The binder covered a groove-like patch on a Clp R domain-containing protein from Chloroflexota. On one side lay a mostly nonpolar loop near the target's N-terminus, and on the other a helix bearing both acidic and basic side chains. A lysine-bearing loop and part of another helix completed the surface. Clp R domains are commonly involved in recognizing substrates or adaptor proteins. The structures were computed, and each effect below is a model's estimate of interface quality, untested by experiment.

Target sequence: MMEQVNLLPMTPEAEAAMRFAYQEAVRLHHQELGTKHMLLGLMAVRESAAGKVLYRLGLELEPTRRMEKRLKHTDELKEPVKPKLNQPARTLLETAVKEAQEAGQQQIGTGHLLLALTKVENGVALDTLRHFEITPEQVQVYRQELLFGGG

Starting binder, a 94-residue minibinder: SLLDYLLYYFKNGFKSANAKYGEPKKKFMAALKAVEDADIDDEEEKDEAFDEVINKAQSPDSPLFFVLLYLQPDPDYDDALVIRVYRELAKEIA

Predicted starting complex, target first:
């Protein structure tokens, strides 16, 4: 089945978050780019709406990065991986488009990505949030700032 | 199929497309066609030439990075299948 993809442009900050997520998956030799990498990317863009909210909620980039395991024993001898979006990450992007559209906005920002991330129930990023005792509901308290706070 | 998806996308552009993607798309398509048209007899060498073009367009520094990242199929597609799909795309370019 052929579907027409209507992907909104991203803000520079959302692009930076996605680039960081991709580069993290490469560094870890992960063949899939998943919601956990996207969360790291959002944390890395500290001055964006999502970065500020995540920092206020107590997430720090380096401790969270250390939770992720690099694939062992084959990565020293192999070419760099080219990570591909897994299904939860693809769902996250589609959900972020819906968040932006419902808010009457024309770009996907880091705020839309974070709000969407909390709604992807099968995304492993939620396990990371739970590890730090952060609930989707706590993130949703910041909905207005995430939608309209820039970045 | 991935080939059908890519053909549709590249023929029709993005519905929300802007000038950001138009010229990079044309350059990418031209590079694919240049490899297809090249006089390369060795199948592996031709695959490597396509892979080089694809990898450059898929890199984080490329203007097409996000589009091609999103359009890539599920992780079940291996790199060889992706190369083959882009080779078929190159043959379909008008």
């Amino acid at each position: 089945m052929m579907e027409q993809v209507n992907l909104l442009p991203m803000t520079p900050e959302a692009e930076a978050a996605m680039r960081f997520a991709y580069q993290e998956a490469v560094r870890l030799h992960h063949q899939e780019l998943g919601t956990k990498h996207m969360l790291l990317g959002l944390m890395a863009v500290r001055e964006s709406a999502a970065g500020k909210v995540l920092y206020r909620l107590g997430l720090e980039l380096e401790p969270t990065r250390r939770m992720e395991k690099r694939l062992k024993h084959t990565d020293e001898l192999k070419e760099p991986v080219k990570p591909k979006l897994n299904q939860p990450a693809r769902t996250l992007l589609e959900t972020a488009v819906k968040e932006a559209q419902e808010a009457g906005q024309q770009q996907i920002g880091t705020g839309h990505l974070l709000l969407a991330l909390t709604k992807v129930e099968n995304g492993v990023a939620l396990d990371t949030l739970r590890h730090f005792e952060i609930t989707p509901e706590q993130v949703q308290v910041y909905r207005q700032e995430l939608l309209f706070g820039g970045g | 199929s991935l080939l059908d998806y890519l053909l549709y996308y590249f023929k029709n552009g993005f519905k929300s497309a802007n000038a950001k993607y138009g010229e990079p798309k044309k350059k990418f398509m031209a590079a694919l066609k240049a490899v297809e048209d090249a006089d390369i007899d060795d199948e592996e060498e031709k695959d490597e030439a396509f892979d080089e073009v694809i990898n450059k367009a898929q890199s984080p520094d490329s203007p097409l990075f996000f589009v091609l990242l999103y359009l890539q199929p599920d992780p079940d597609y291996d790199d060889a299948l992706v190369i083959r799909v882009y080779r078929e795309l190159a043959k379909e370019i008008a």

In the starting model, the binder's third helix supplied much of the contact. Its Phe65 and Phe66 lay along target Met18 and Arg19, with Phe65 also meeting Tyr22 and Phe66 reaching Met10 and Glu15. Binder Lys20 formed a salt bridge with target Glu15, and binder Asp79 formed another with target Lys84. The backbones of binder Pro60 and Gln72 hydrogen-bonded to target Arg19 and Arg90. This was the first working design.

## Variant 1: Y5E, Y9R and Y70R

Two mutations fell in the binder's first helix and one in its third. Tyr5 had rested on target Met2, while Tyr9 had no lasting contact. Tyr70 had packed against target Val5, Leu7, Leu93 and Glu94, with hydrogen bonds to Arg90 and Glu94.

The combination was favored by the calculation and became the working design. Arg70 now packed against Leu7 and Met10, and its side chain hydrogen-bonded to the backbone of Asn6 and Leu8. Arg9 met Val5 but sat near the like-charged Arg90, and Glu5 only grazed Met1 and Met2. A long, flexible side chain at 70 may have suited the loop, though the three mutations were not separated.

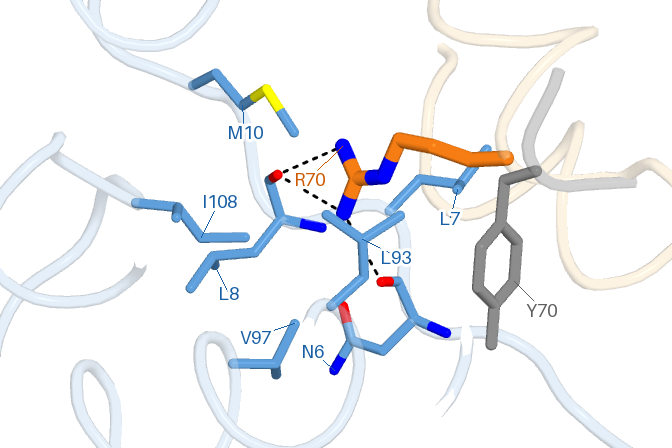
Y70R beside target Asn6, Leu7, Leu8 and Met10, with the old side chain gray, the new one orange and the target's residues blue. The close-ups each come from a single predicted structure, whose polar contacts are dashed; the text counts only contacts that most of the models share.

## Variant 2: G13A, S16T, F66W and L71V

Gly13 and Ser16 sat in the binder's first helix, Phe66 and Leu71 in its third. Gly13 lightly touched target Val5 and Leu7, and Ser16 hydrogen-bonded to the Leu7 backbone. Phe66 packed against Glu15, Met18 and Arg19, and Leu71 against Leu7.

The set was predicted to be deleterious, so the working design stood. Ala13 gained packing on Leu7, but Thr16 merely brushed that residue and Val71 lost it. Trp66 shifted toward Met10, Met18 and Leu93. Loss of the hydrogen bond from residue 16 may have contributed.

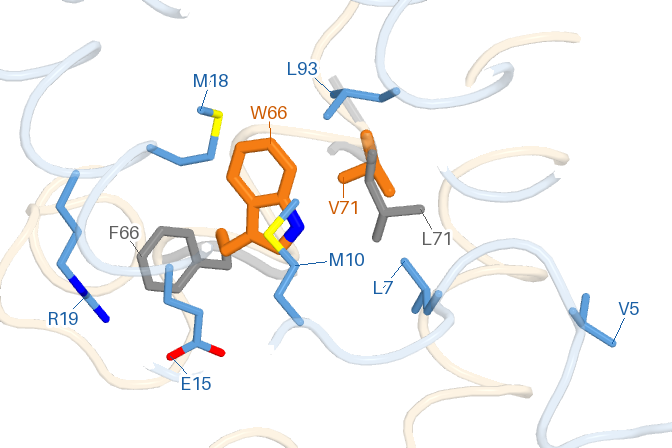
F66W and L71V near target Leu7, Met10, Met18 and Leu93.

## Variant 3: S16Q

This single mutation returned to Ser16, whose side chain hydrogen-bonded to the backbone of target Leu7.

Predicted affinity rose, and Gln16 entered the working design. Its side chain hydrogen-bonded to the backbone of both Val5 and Leu7 while also packing against Leu7. Glu5 gained contacts with Met1 and Met2, although Tyr21 lost a hydrogen bond to Glu15. Gln is longer than Ser and still polar, which probably let it engage more of the loop.

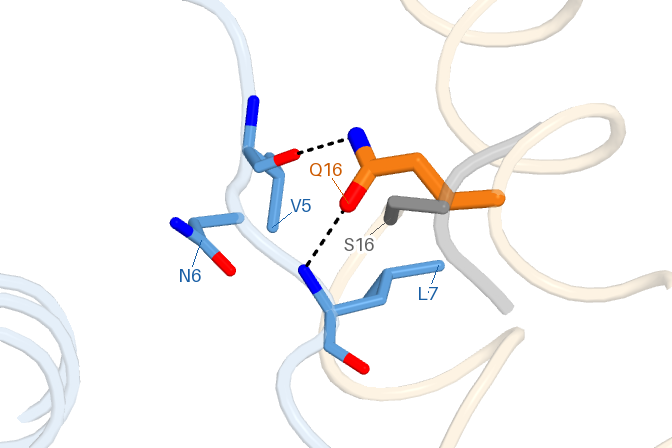
S16Q beside target Val5, Asn6 and Leu7.

## Variant 4: N12E

Asn12, in the binder's first helix, made only light contact with target Gln4. The mutation replaced a neutral side chain with an acidic one.

The calculation disfavored it, and Asn12 was kept. Glu12 touched Gln4 just as lightly, so the contacts did not account for the predicted loss.

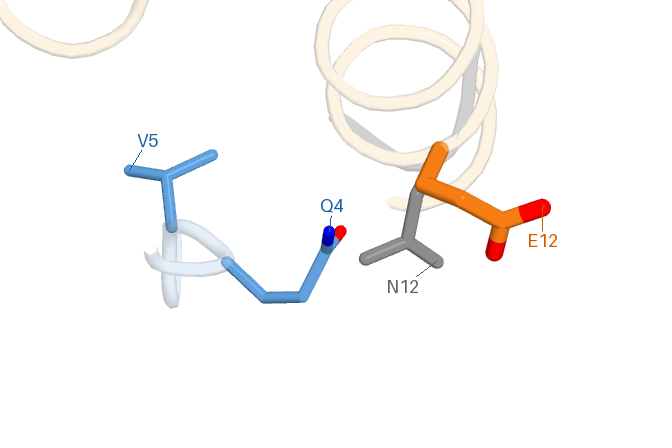
N12E near target Gln4 and Val5.

## Variant 5: L6F, F66E and R70Y

Leu6 in the first helix packed against target Met2. In the third helix, Phe66 lay against Glu15, Met18 and Arg19, while Arg70 held the loop through Leu7, Met10 and the backbone of Asn6 and Leu8.

Predicted affinity fell sharply, and none of the three was carried forward. Phe6 lost Met2. Tyr70 turned to Leu7, Leu93 and Glu94, with its backbone hydrogen-bonded to Arg90. Glu66 formed a salt bridge with Arg19 but also sat close to Glu15, where repulsion between like charges may have been costly.

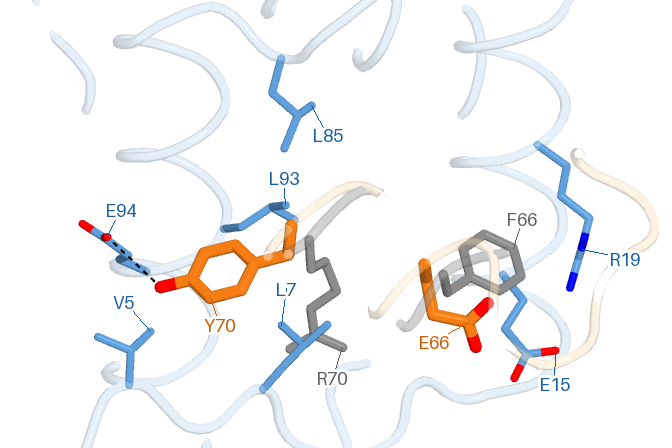
F66E and R70Y near target Glu15, Arg19, Leu93 and Glu94.

## Variant 6: F66L, R70Y and Y77D

Here Phe66 and Arg70 again started from their contacts with the target helix and loop. Tyr77, in a binder loop, packed against target Met2.

The trio was predicted to be deleterious and was set aside. Leu66 still packed against Met10, Glu15 and Met18. Tyr70 kept Leu7 and hydrogen-bonded to Glu94, and the Asp77 backbone hydrogen-bonded to Lys84. Binder Asp51 even gained a salt bridge with Lys82, so the contacts gave no clear reason for the result.

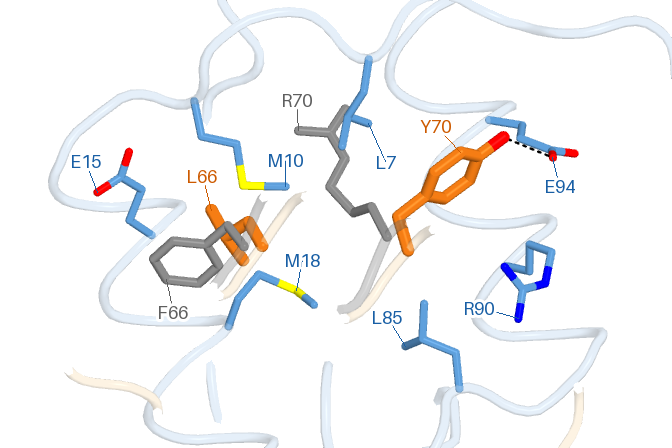
F66L and R70Y near target Met10, Glu15, Met18 and Glu94.

## Variant 7: Y8Q, F66A and R70Y

Tyr8, in the first helix, packed against target Gln4. Phe66 and Arg70 had the same roles as before, on the target's helix and loop respectively.

This combination, too, was disfavored by the calculation, leaving the working design unchanged. Gln8 lost its contact, Ala66 only skimmed Met10, and Tyr70 packed against Leu7 and Leu93. Neighboring Phe65 picked up Met18 and Arg19. Ala may simply have been too small to fill the space left by Phe66, but the other two mutations could also have mattered.

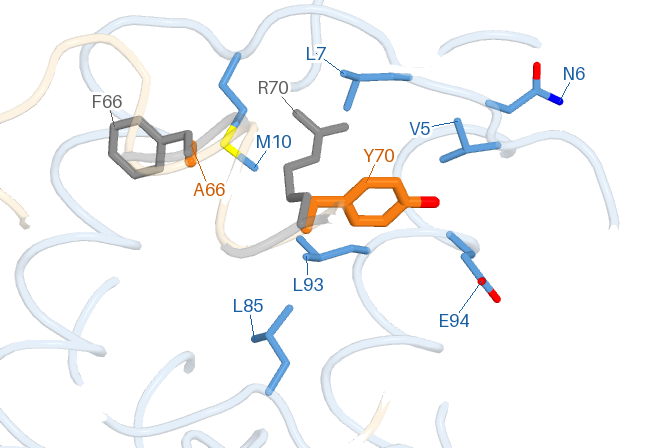
F66A and R70Y near target Leu7, Met10, Leu93 and Glu94.

## Variant 8: E5Q, L6F and R9K

All three mutations lay in the first helix. Glu5 packed against target Met1 and hydrogen-bonded to the Met2 backbone. Leu6 met Met2, and Arg9 touched Met2 and Val5 near Arg90.

A large drop in affinity was predicted, and the working design was retained. Gln5 packed against Met2 and Lys9 kept Val5, but Phe6 had no lasting contact. The lost nonpolar contact at residue 6 may have contributed, although its share could not be isolated.

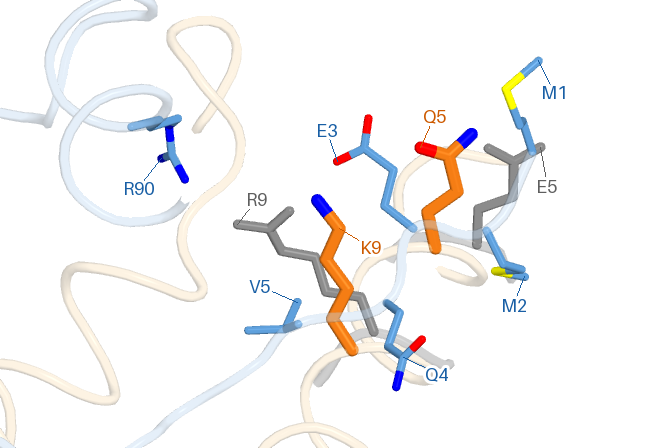
E5Q and R9K near target Met1, Met2, Val5 and Arg90.

## Variant 9: L6F, Q16H and D79E

Leu6 packed against target Met2, and Gln16 gripped the loop at Val5 and Leu7. Asp79, in the binder's fourth helix, formed a salt bridge with target Lys84.

The model judged the set strongly deleterious, and it was not adopted. Phe6 again lost Met2. His16 packed against Asn6 without the former hydrogen bonds, and Glu79 moved its salt bridge to Lys82. Losing the polar grip of Gln16 may have been part of the cost.

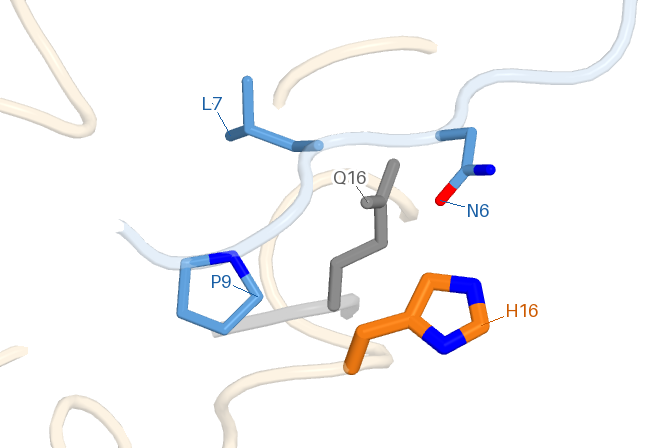
Q16H near target Asn6, Leu7 and Pro9, with the old binder laid onto the new pose.

## Variant 10: L2M, Y21S and V67Y

Leu2 and Tyr21, in the first helix, lightly touched target Met2 and Glu15. Val67, in the third, made slight contact with Leu7.

Predicted affinity fell, and all three original residues stayed. Met2 and Ser21 of the binder had no lasting contact, whereas Tyr67 packed against Leu7. Contacts gained at Gln4 and Asn6 were set against losses around Met1 and Met2, and no single cause stood out.

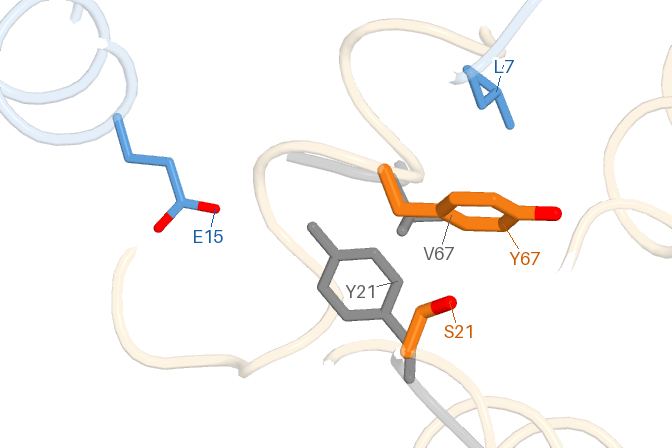
Y21S and V67Y near target Leu7 and Glu15.

## Variant 11: N12E, F66V and D78S

N12E returned, now with two partners. Asn12 grazed target Gln4, Phe66 packed against Glu15, Met18 and Arg19, and Asp78, in a binder loop, had no lasting contact.

Together they were predicted to be beneficial and became part of the working design. Val66 packed against Met10 and Glu15, while Phe65 gained Arg19 and Tyr21 hydrogen-bonded to Glu15. Glu12 only grazed Val5, and Ser78 remained out of contact. The smaller Val66 may have let its neighbors settle better, but F66V was never tested alone.

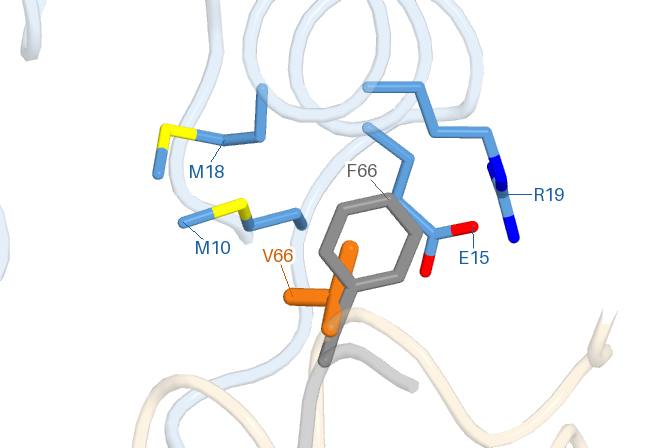
F66V near target Met10, Glu15, Met18 and Arg19.

## Variant 12: L6Q, D74K and V82T

Leu6 packed against target Met2. Asp74, in a binder loop, lightly touched Gln87 and Arg90, and Val82, in the fourth helix, had no lasting contact.

The calculation disfavored the combination, which was dropped. Gln6 lost Met2, Lys74 still brushed Arg90, and Thr82 remained uninvolved. Replacing nonpolar Leu6 with a polar side chain may have hurt, since Met2 offers a nonpolar surface.

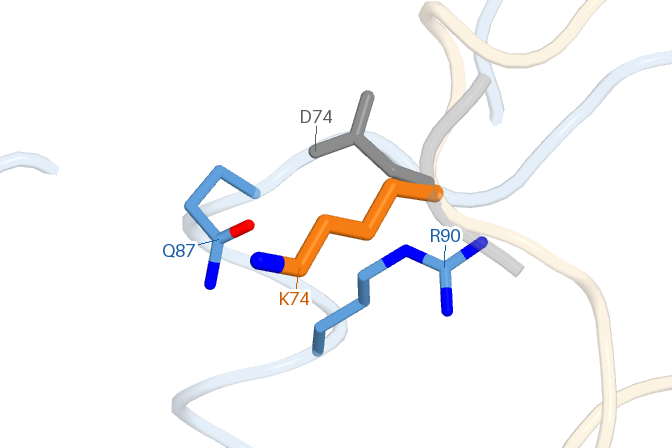
D74K near target Gln87 and Arg90.

## Variant 13: M29Y, Q58A, D74K and Y77V

Met29, in the first helix, had no lasting target contact. Gln58, in the second, hydrogen-bonded to target Lys82. In the loops, Asp74 skimmed Gln87 and Arg90, and Tyr77 packed against Met2.

The group was predicted to be beneficial, and all four mutations were carried forward. Yet Ala58 lost Lys82, Val77 only grazed Lys84, Lys74 only grazed Arg90, and Tyr29 stayed clear of the target. The contacts therefore did not explain the improvement.

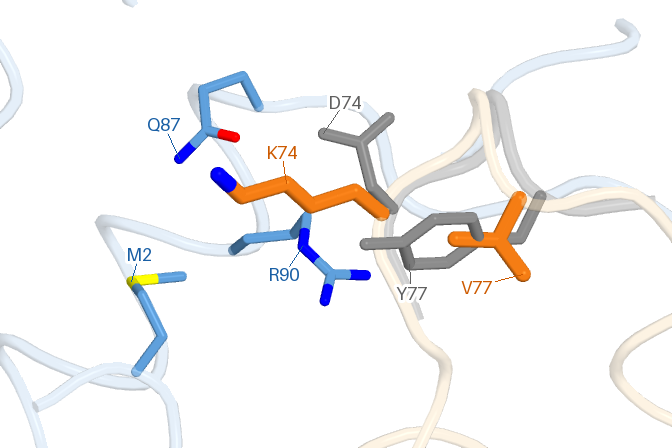
D74K and Y77V near target Met2, Gln87 and Arg90.

## Variant 14: R9F, N55W, F65M and K74E

Arg9 packed against target Val5, and Asn55, in the second helix, hydrogen-bonded to Lys82. Phe65 covered Met18, Arg19 and Tyr22, while Lys74 grazed Arg90.

Predicted affinity dropped steeply, so the working design stayed in place. Phe9 met Met2 and Val5, Trp55 packed against Lys82 without the hydrogen bond, and Met65 lost Met18. Glu74 still made only light contact. Giving up the polar link to Lys82 may have contributed, but four changes were entangled.

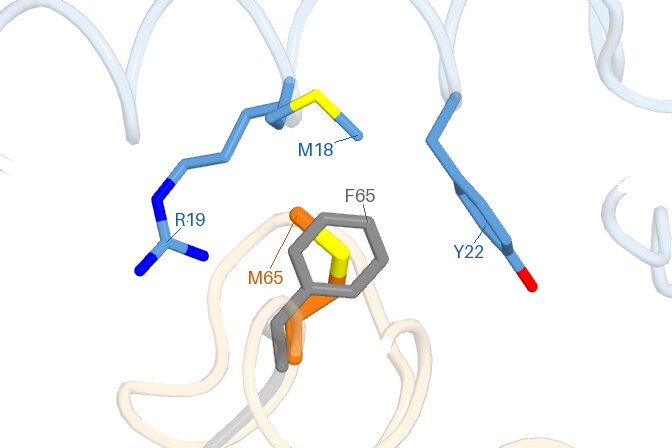
F65M near target Met18, Arg19 and Tyr22.

## Variant 15: E5G, R9I and Q16M

Glu5 no longer had a lasting contact in the working design. Arg9 packed against target Val5, and Gln16 packed there too while hydrogen-bonding to the backbone of Val5 and Leu7.

The calculation came out against this set, and it was discarded. Ile9 kept Val5, but Met16 packed against Asn6 instead, and Arg70 lost its hydrogen bond to the Asn6 backbone. Met cannot replace the side-chain hydrogen bonds of Gln, a likely part of the loss.

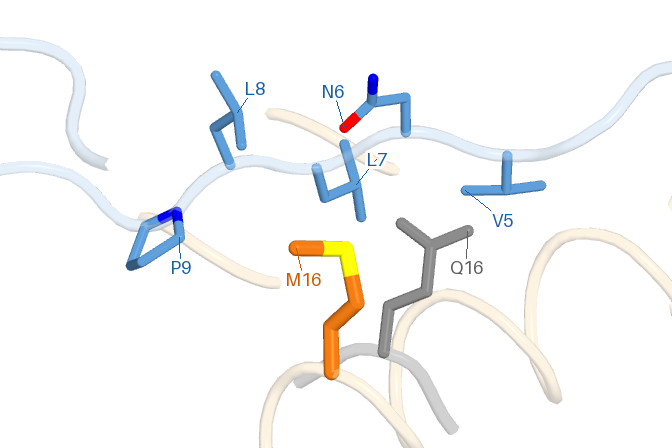
Q16M near target Val5, Asn6, Leu7 and Pro9.

## Variant 16: L2E, N55D and R70M

Leu2 had no lasting contact. Asn55 hydrogen-bonded to target Lys82, and Arg70 combined packing on Leu7 and Met10 with hydrogen bonds to the backbone of Asn6 and Leu8.

The combination was predicted to be essentially neutral and was not carried forward. Glu2 remained free of the target, Asp55 formed a salt bridge with Lys82, and Met70 kept the packing but lost the hydrogen bonds. These gains and losses may have offset one another.

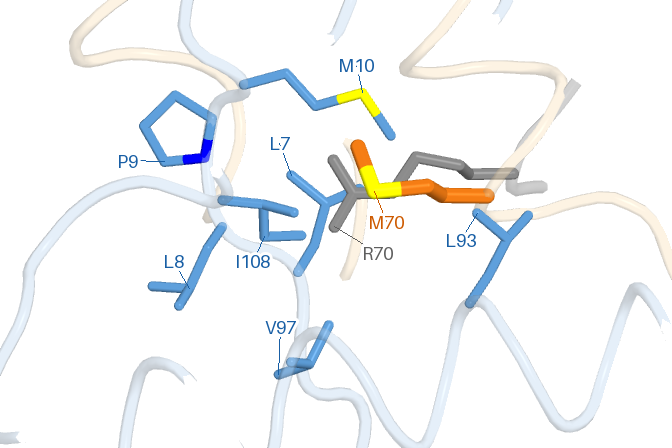
R70M near target Leu7, Leu8, Met10 and Leu93.

## The final design

The best design overall was the one reached with variant 13, and it was predicted to be far better than the start. It combined Y5E, N12E, Y9R, S16Q, M29Y, Q58A, F66V, Y70R, D74K, Y77V and D78S.

Final binder sequence: SLLDELLYRFKEGFKQANAKYGEPKKKFYAALKAVEDADIDDEEEKDEAFDEVINKAASPDSPLFVVLLRLQPKPDVSDALVIRVYRELAKEIA

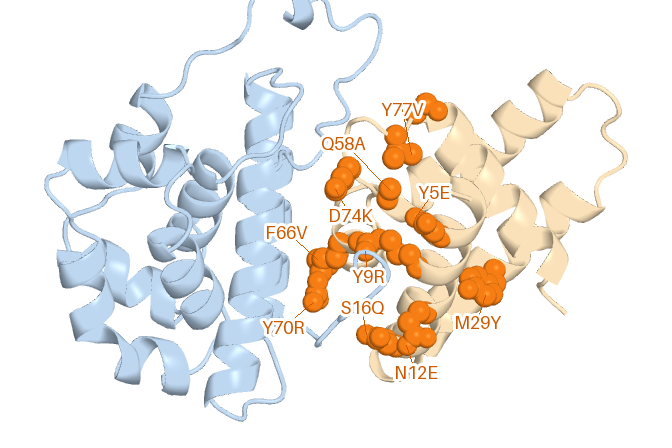
The whole final complex, with the target pale blue, the binder pale orange and the side chains that differ from the start shown as orange spheres.

## What this target wants from a binder

The predictions favored a binder that grips the target's N-terminal loop with side chains able to pack and hydrogen-bond together. Position 16 gave the clearest lesson, because S16Q was tested alone. Gln was favored there, while Thr, His and Met each appeared in disfavored sets and lost its hydrogen bonds. At position 70, long, flexible side chains looked suitable: Arg was in a favored set and Met in a neutral one, whereas sets restoring Tyr were disfavored.

Against the target helix, Phe65 covered Met18, Arg19 and Tyr22, and its replacement by Met came within a strongly disfavored set. Position 66 had Val in the final design. Trp, Leu, Ala and Glu all appeared in disfavored sets, but none was tested alone. An acidic residue there carries an added risk beside Glu15.

Charge was best matched to the local surface. Lys20 paired with Glu15 and Asp79 with Lys84, while a polar or acidic residue at 55 could engage Lys82. Leu6 was best left alone, since every set that changed it was disfavored, three of them strongly. Finally, N12E was deleterious alone yet present in a favored set, a reminder that a mutation's predicted effect can depend on its companions.